Single-residue edits to a minibinder against prefoldin subunit 1

The target was prefoldin subunit 1 from Pezizomycotina: MSISNEALQKLVNEIQSQAIQAEQQISVVKSQISLKQREIRLLELTSTEVSTLPPSTNVYEGVGKIPTANVDKRLKSETKELKSDIDNLGKKLQYLETTYEKSTENIARILQSGGRA

The starting design was a 66-residue minibinder: SEELKAMIAETDRELLVLFDQLREAIERGASDEEIERIIRRTRRVIQVDEQLDRQLVEAEIAESNQ

The site comprised two largely helical stretches of the target, Ile3 to Ile15 and Asn88 to Ser113. The binder's first helix lay along target Lys102 to Ser113, while its second ran from the target's N-terminal stretch past Lys102 and Tyr95 to Asn88. All structures and effects on binding were computed rather than measured, reflecting how a structure prediction model judged the interface. Each candidate was made from the best design so far, called the reference, and compared with it.

The first candidate carried Ile35→Lys, at a second-helix position resting against target Ser4. The edit was predicted to reduce affinity. The lysine still met Ser4, but binder Asp32 shifted its packing from target Ile3 to Ser4, and binder Arg43 no longer packed against target Glu14. A long, charged side chain may have unsettled this end of the helix.

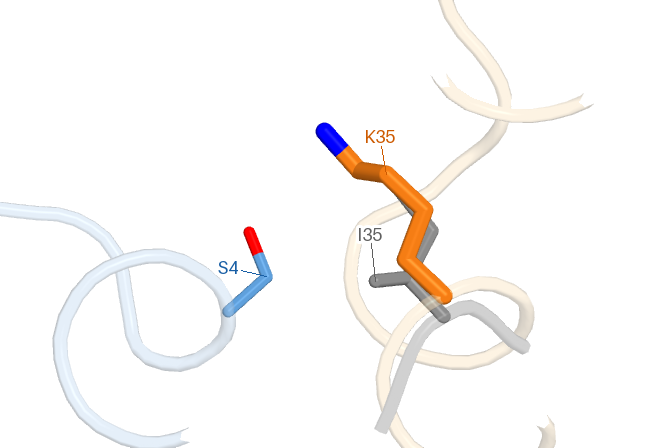
Ile35→Lys beside target Ser4, with the old side chain in gray, the new one in orange and the target in blue. Each close-up shows one of several predicted models, with close polar atoms joined by dashes; some don't hold up in repeat predictions, and the text doesn't count them.

Arg23→Tyr replaced a first-helix residue touching target Ser113. This candidate was expected to bind more weakly than the reference. The tyrosine kept that contact and reached target Gly114, hydrogen-bonding to its backbone, while distant binder Asn65 lost its hydrogen bond to target Asn88. The local gain apparently did not cover the cost.

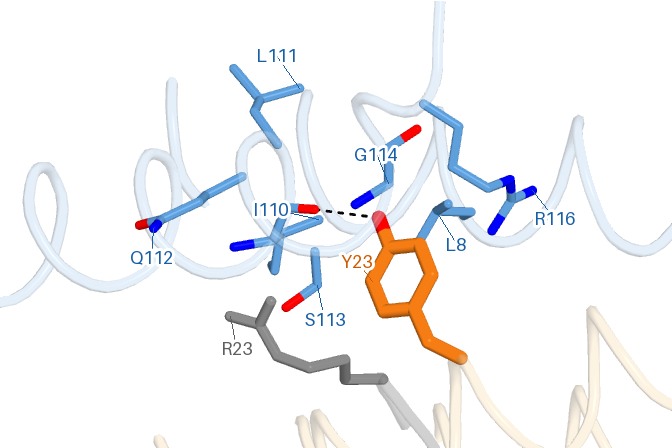
Arg23→Tyr with target residues including Ile110, Ser113 and Gly114.

Arg40→Asp reversed a charge on the second helix, where the arginine had no stable contact with the target. With this edit, the binder was predicted to grip better, and it became the reference. The aspartate also lacked a partner, although binder Glu36 replaced Asp32 against target Ile3 and binder Arg43 lost its packing against target Glu14. These contacts did not explain the gain.

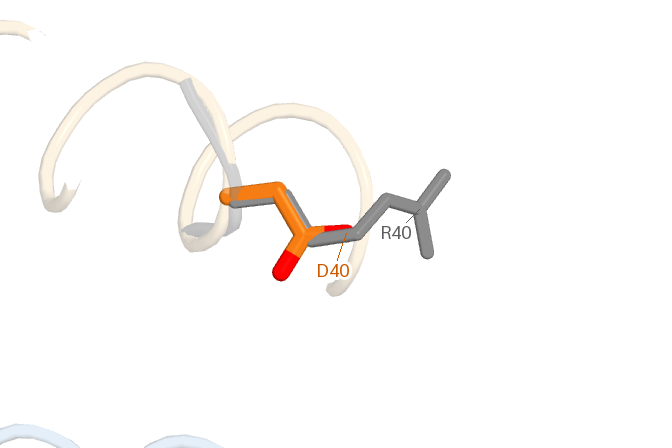
Arg40→Asp, with no target residue near enough to be drawn.

Phe19→Tyr added a hydroxyl to a first-helix ring lying against target Asn106, Arg109 and Ile110. The modelled grip tightened, and the edit was carried forward alongside Arg40→Asp. The tyrosine retained that packing and a backbone hydrogen bond with target Ser113, and added a hydrogen bond to Asn106. Binder Ile46 also reached Asn106, and binder Glu50 hydrogen-bonded to target Tyr95. The benefit probably came from adding polar contacts without sacrificing the ring's fit.

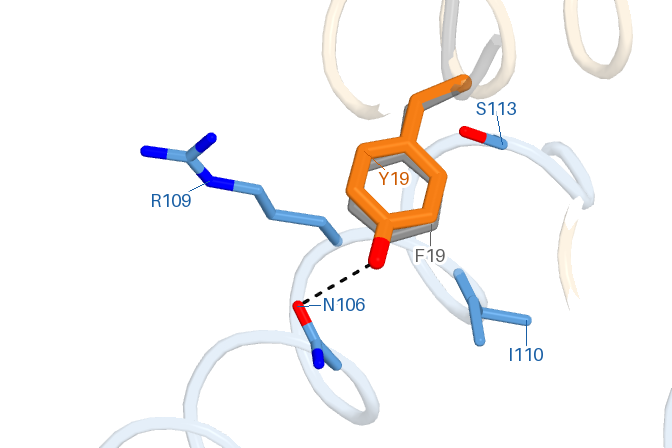
Phe19→Tyr among target Asn106, Arg109, Ile110 and Ser113.

Leu22→Gly removed a first-helix side chain that touched target Ser113 in the reference. The candidate was predicted to associate far less readily. Glycine made no lasting contact with the target, and its flexibility probably also weakened the helix.

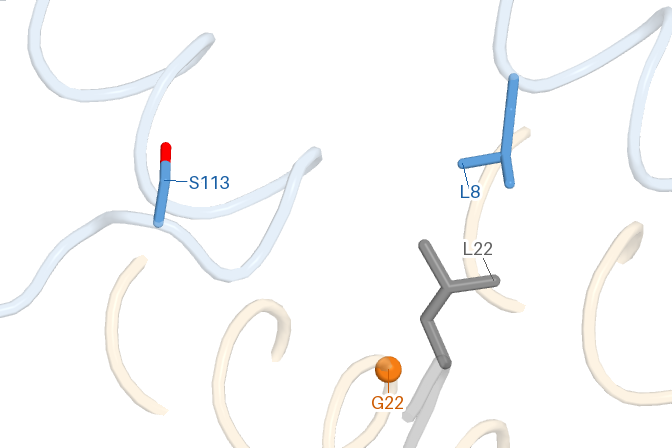
Leu22→Gly with target Leu8 and Ser113.

Glu50→Pro replaced the second-helix glutamate hydrogen-bonded to target Tyr95. The computed result was a large decrease in binding. Proline only grazed target Gln18, and contacts lapsed between binder Leu22 and target Ser113 and between binder Glu60 and target Lys91. Lacking a backbone amide hydrogen, proline probably distorted the helix.

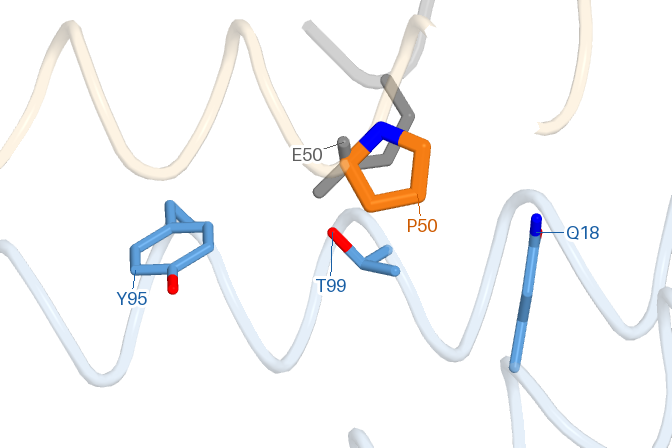
Glu50→Pro with target Gln18, Tyr95 and Thr99.

Arg54→Pro, one turn further along, replaced a side chain leaning on target Tyr95. The edit was predicted to reduce affinity sharply. The binder could not be placed reliably, so no new contacts could be assigned. Disruption of the helix, together with loss of the arginine's packing, was a plausible cause.

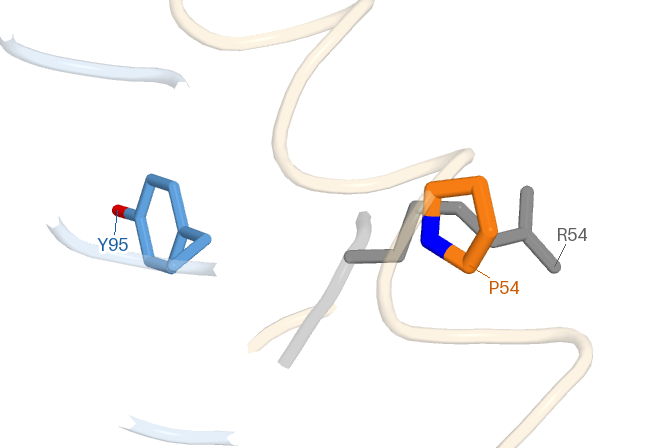
Arg54→Pro with target Tyr95.

Asp53→Ser altered a second-helix residue that touched target Tyr95 and formed a salt bridge with target Lys102. Much weaker binding was expected. Serine stayed against Tyr95 but lost the salt bridge, and binder Arg43, Ile46 and Val57 each lost a packing contact. The charge pair may have anchored the surrounding helix.

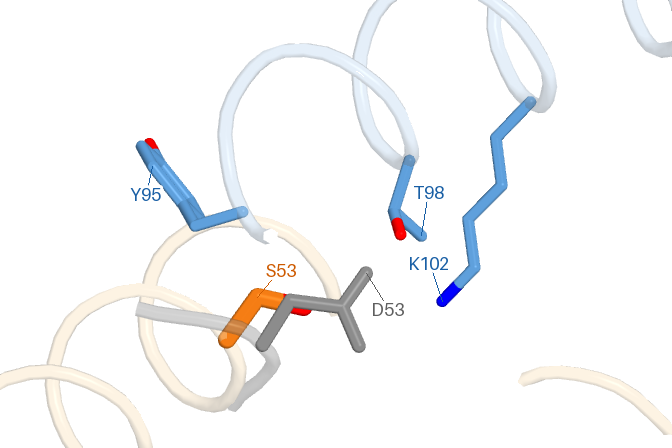
Asp53→Ser with target Tyr95, Thr98 and Lys102.

Ile61→Val shortened a side chain near the end of the second helix that lay against target Asn88 and Lys91. With this edit, the predicted grip was far worse. Valine touched both residues, but binder Glu50 lost its hydrogen bond to target Tyr95. The smaller group may have fitted less snugly, though the contacts hardly explained so large an effect.

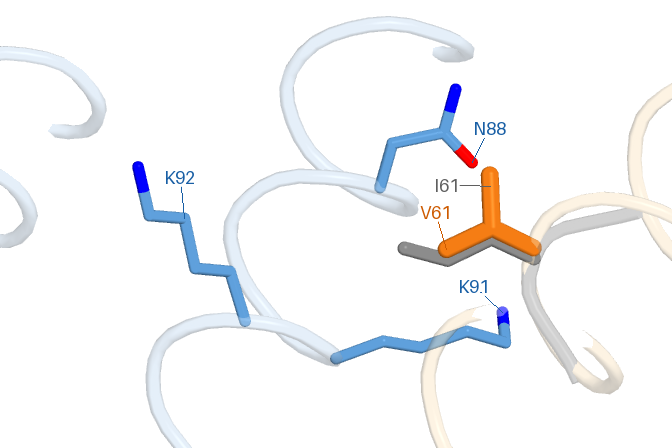
Ile61→Val with target Asn88, Lys91 and Lys92.

Val57→Glu put a charge on the second helix where valine had met target Lys91 and Tyr95. The modelled grip loosened greatly. Glutamate touched target Lys92 and Tyr95 without forming a salt bridge, while binder Ile46 left target Asn106 and binder Glu50 lost its hydrogen bond. Despite the lysines' charge, their hydrocarbon stems and the tyrosine ring seemed to prefer a nonpolar partner.

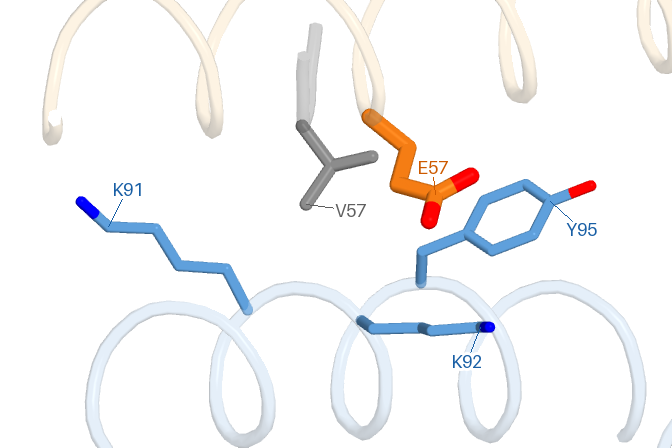
Val57→Glu with target Lys91, Lys92 and Tyr95.

Glu36→Trp enlarged a second-helix residue that only brushed target Ile3 and Ala7. The candidate was predicted to associate less readily than the reference. Tryptophan settled against both, but the salt bridge from binder Arg43 to target Glu14 disappeared, which may have outweighed the added packing.

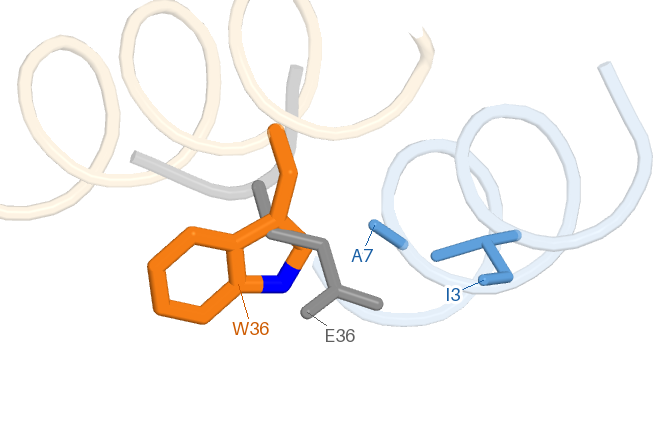
Glu36→Trp with target Ile3 and Ala7.

Arg54→Asn exchanged the long side chain lying on target Tyr95 for a short polar one. Computed binding fell steeply. Asparagine held no steady contact, and hydrogen bonds were lost from binder Tyr19 to target Ser113 and from binder Glu50 to Tyr95, although binder Ile26 now touched Ser113. Asparagine was probably too short to reach the ring, and it also suits helices poorly.

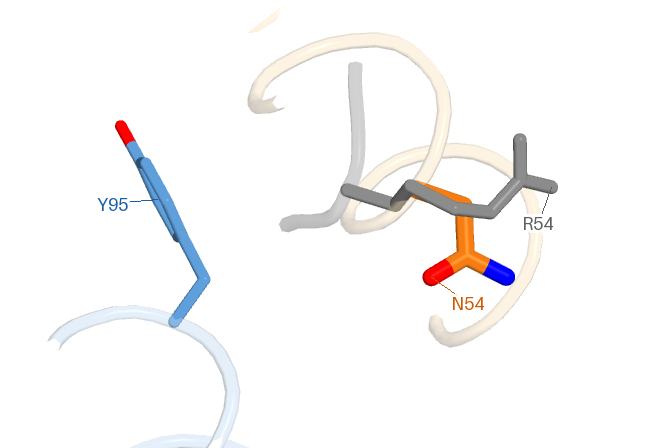
Arg54→Asn with target Tyr95.

Arg54→Met placed a long, uncharged side chain at the same contact with target Tyr95. The edit was predicted to lower affinity. Methionine preserved the packing, but binder Glu50 again lost its hydrogen bond. The milder penalty than with asparagine or proline suggested that reach mattered, while arginine's charge may also have helped to position Glu50.

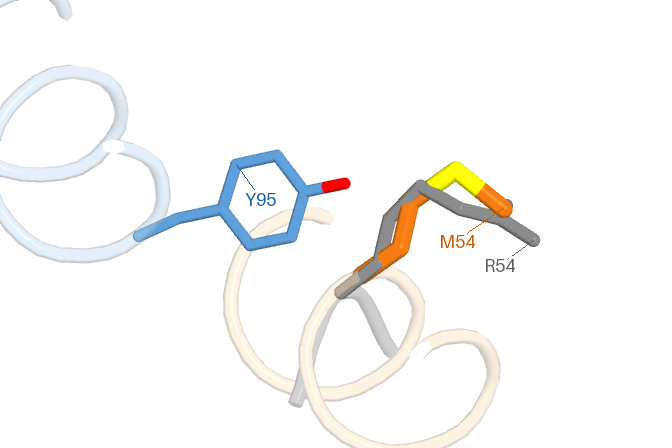
Arg54→Met with target Tyr95.

Glu36→Asn removed the charge from the residue skimming target Ile3 and Ala7. The candidate was expected to bind about as tightly as the reference, which was retained. Asparagine made slight contact with Ala7 alone, and nothing changed elsewhere, suggesting that the glutamate contributed little.

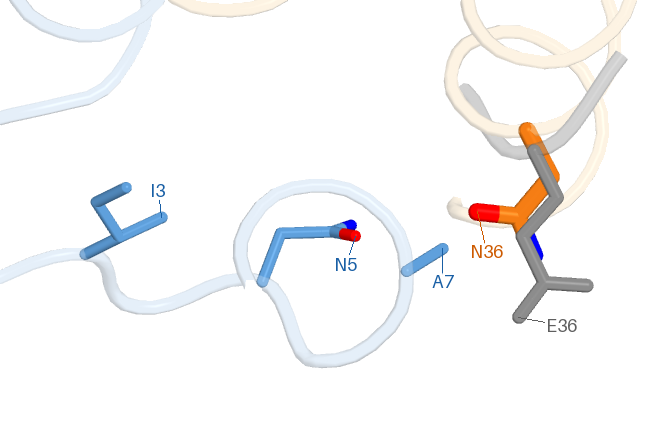
Glu36→Asn with target Ile3, Asn5 and Ala7.

Asp53→Thr replaced the aspartate that touched target Tyr95 and paired with target Lys102. With this edit, the binder was predicted to grip worse. Threonine kept the packing, but the salt bridge and binder Glu50's hydrogen bond were lost, while binder Glu36 gained packing against target Ala7. Its extra methyl may have softened the penalty relative to serine, but neither residue supplied the charge.

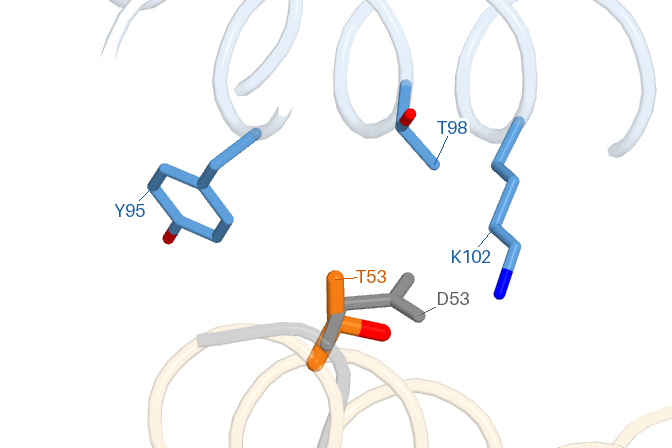
Asp53→Thr with target Tyr95, Thr98 and Lys102.

Thr42→Tyr introduced a large ring at a second-helix position in marginal contact with target Leu11. The modelled grip became much looser. Tyrosine packed against target Leu11 and Ile110 and hydrogen-bonded to target Asn106. However, target Ser113 lost its hydrogen bond with binder Tyr19 and its contact with binder Leu22, and binder Arg43 left Leu11. The ring probably wedged its neighbors away from the target.

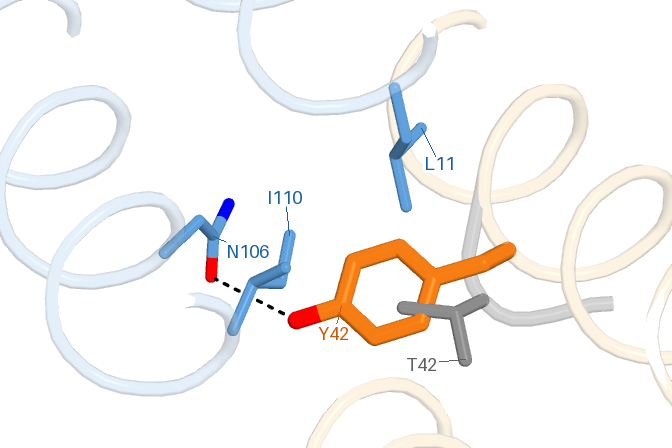
Thr42→Tyr with target Leu11, Asn106 and Ile110.

Glu50→Tyr substituted an aromatic residue for the hydrogen-bond partner of target Tyr95. The candidate was predicted to associate about as readily as the reference and was not carried forward. The new ring lay against target Gln18 and Thr99 and hydrogen-bonded to target Ser103, apparently an even trade for the original bond.

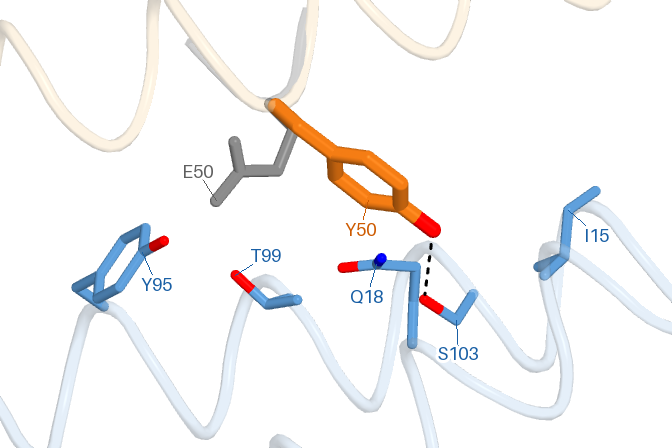
Glu50→Tyr with target residues including Gln18, Tyr95, Thr99 and Ser103.

Ile61→Thr made the side chain against target Asn88 and Lys91 smaller and more polar. The computed decrease in binding was large. Threonine scarcely reached Asn88 and no longer met Lys91. Together with the valine result, this suggested that the position needed isoleucine's nonpolar bulk.

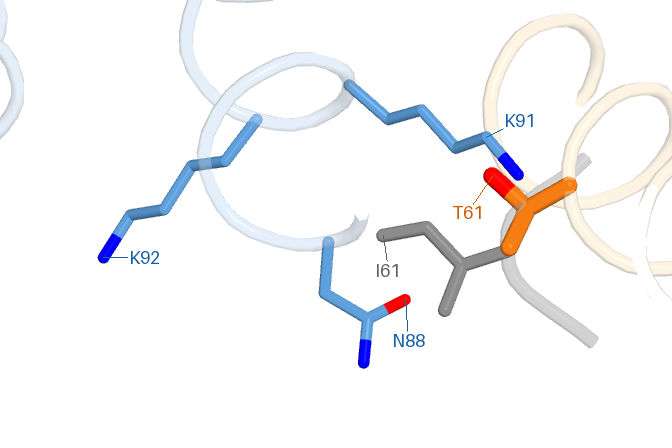
Ile61→Thr with target Asn88, Lys91 and Lys92.

Val57→Phe enlarged the nonpolar residue facing target Lys91 and Tyr95. The edit was predicted to enhance affinity, and the candidate became the reference. Phenylalanine kept both contacts and added target Lys92, while binder Glu50 gained a hydrogen bond to target Thr99. The ring probably covered the lysine stems and tyrosine more fully than valine, without glutamate's cost of burying a charge.

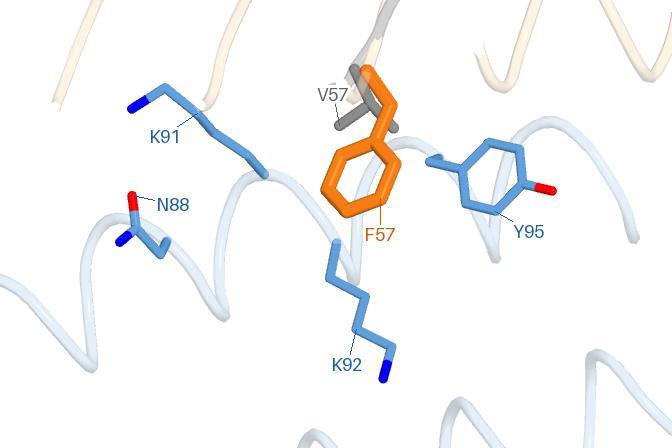
Val57→Phe with target Asn88, Lys91, Lys92 and Tyr95.

The best design overall carried Arg40→Asp + Phe19→Tyr + Val57→Phe and was predicted to bind far better than the starting design: SEELKAMIAETDRELLVLYDQLREAIERGASDEEIERIIDRTRRVIQVDEQLDRQLFEAEIAESNQ

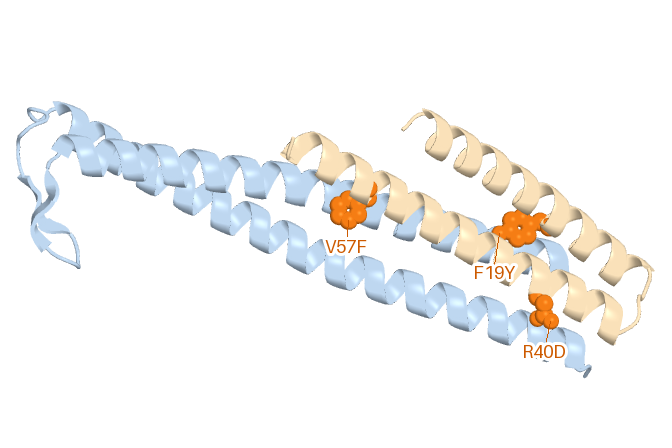
The final complex, with the target in pale blue, the binder in pale orange and the side chains changed by Arg40→Asp + Phe19→Tyr + Val57→Phe as orange spheres.

Overall, the predictions favored a second helix closely fitted to the target from Asn88 to Lys102. On the binder, this meant an acidic residue at 53 for target Lys102, a long side chain at 54 for target Tyr95, preferably arginine, an aromatic ring at 57 and isoleucine's bulk at 61. On the first helix, they favored tyrosine at 19, combining packing with a hydrogen bond to target Asn106, and retention of Leu22 and Arg23 against target Ser113. Isoleucine was preferred to lysine at binder position 35 and aspartate to arginine at 40, while position 50 accepted glutamate or tyrosine. Binder Asp12 and Asp49 also paired with target Lys102, and binder Ile39 covered target Ala7, Leu8 and Leu11, but these positions were not varied.

The predictions disfavored proline or glycine at the helical positions tested, smaller side chains at binder positions 54 and 61, loss of the charge at 53 and an acidic residue at 57. They also disfavored bulky rings at 23, 36 and 42, where new local contacts came with the loss of established ones elsewhere.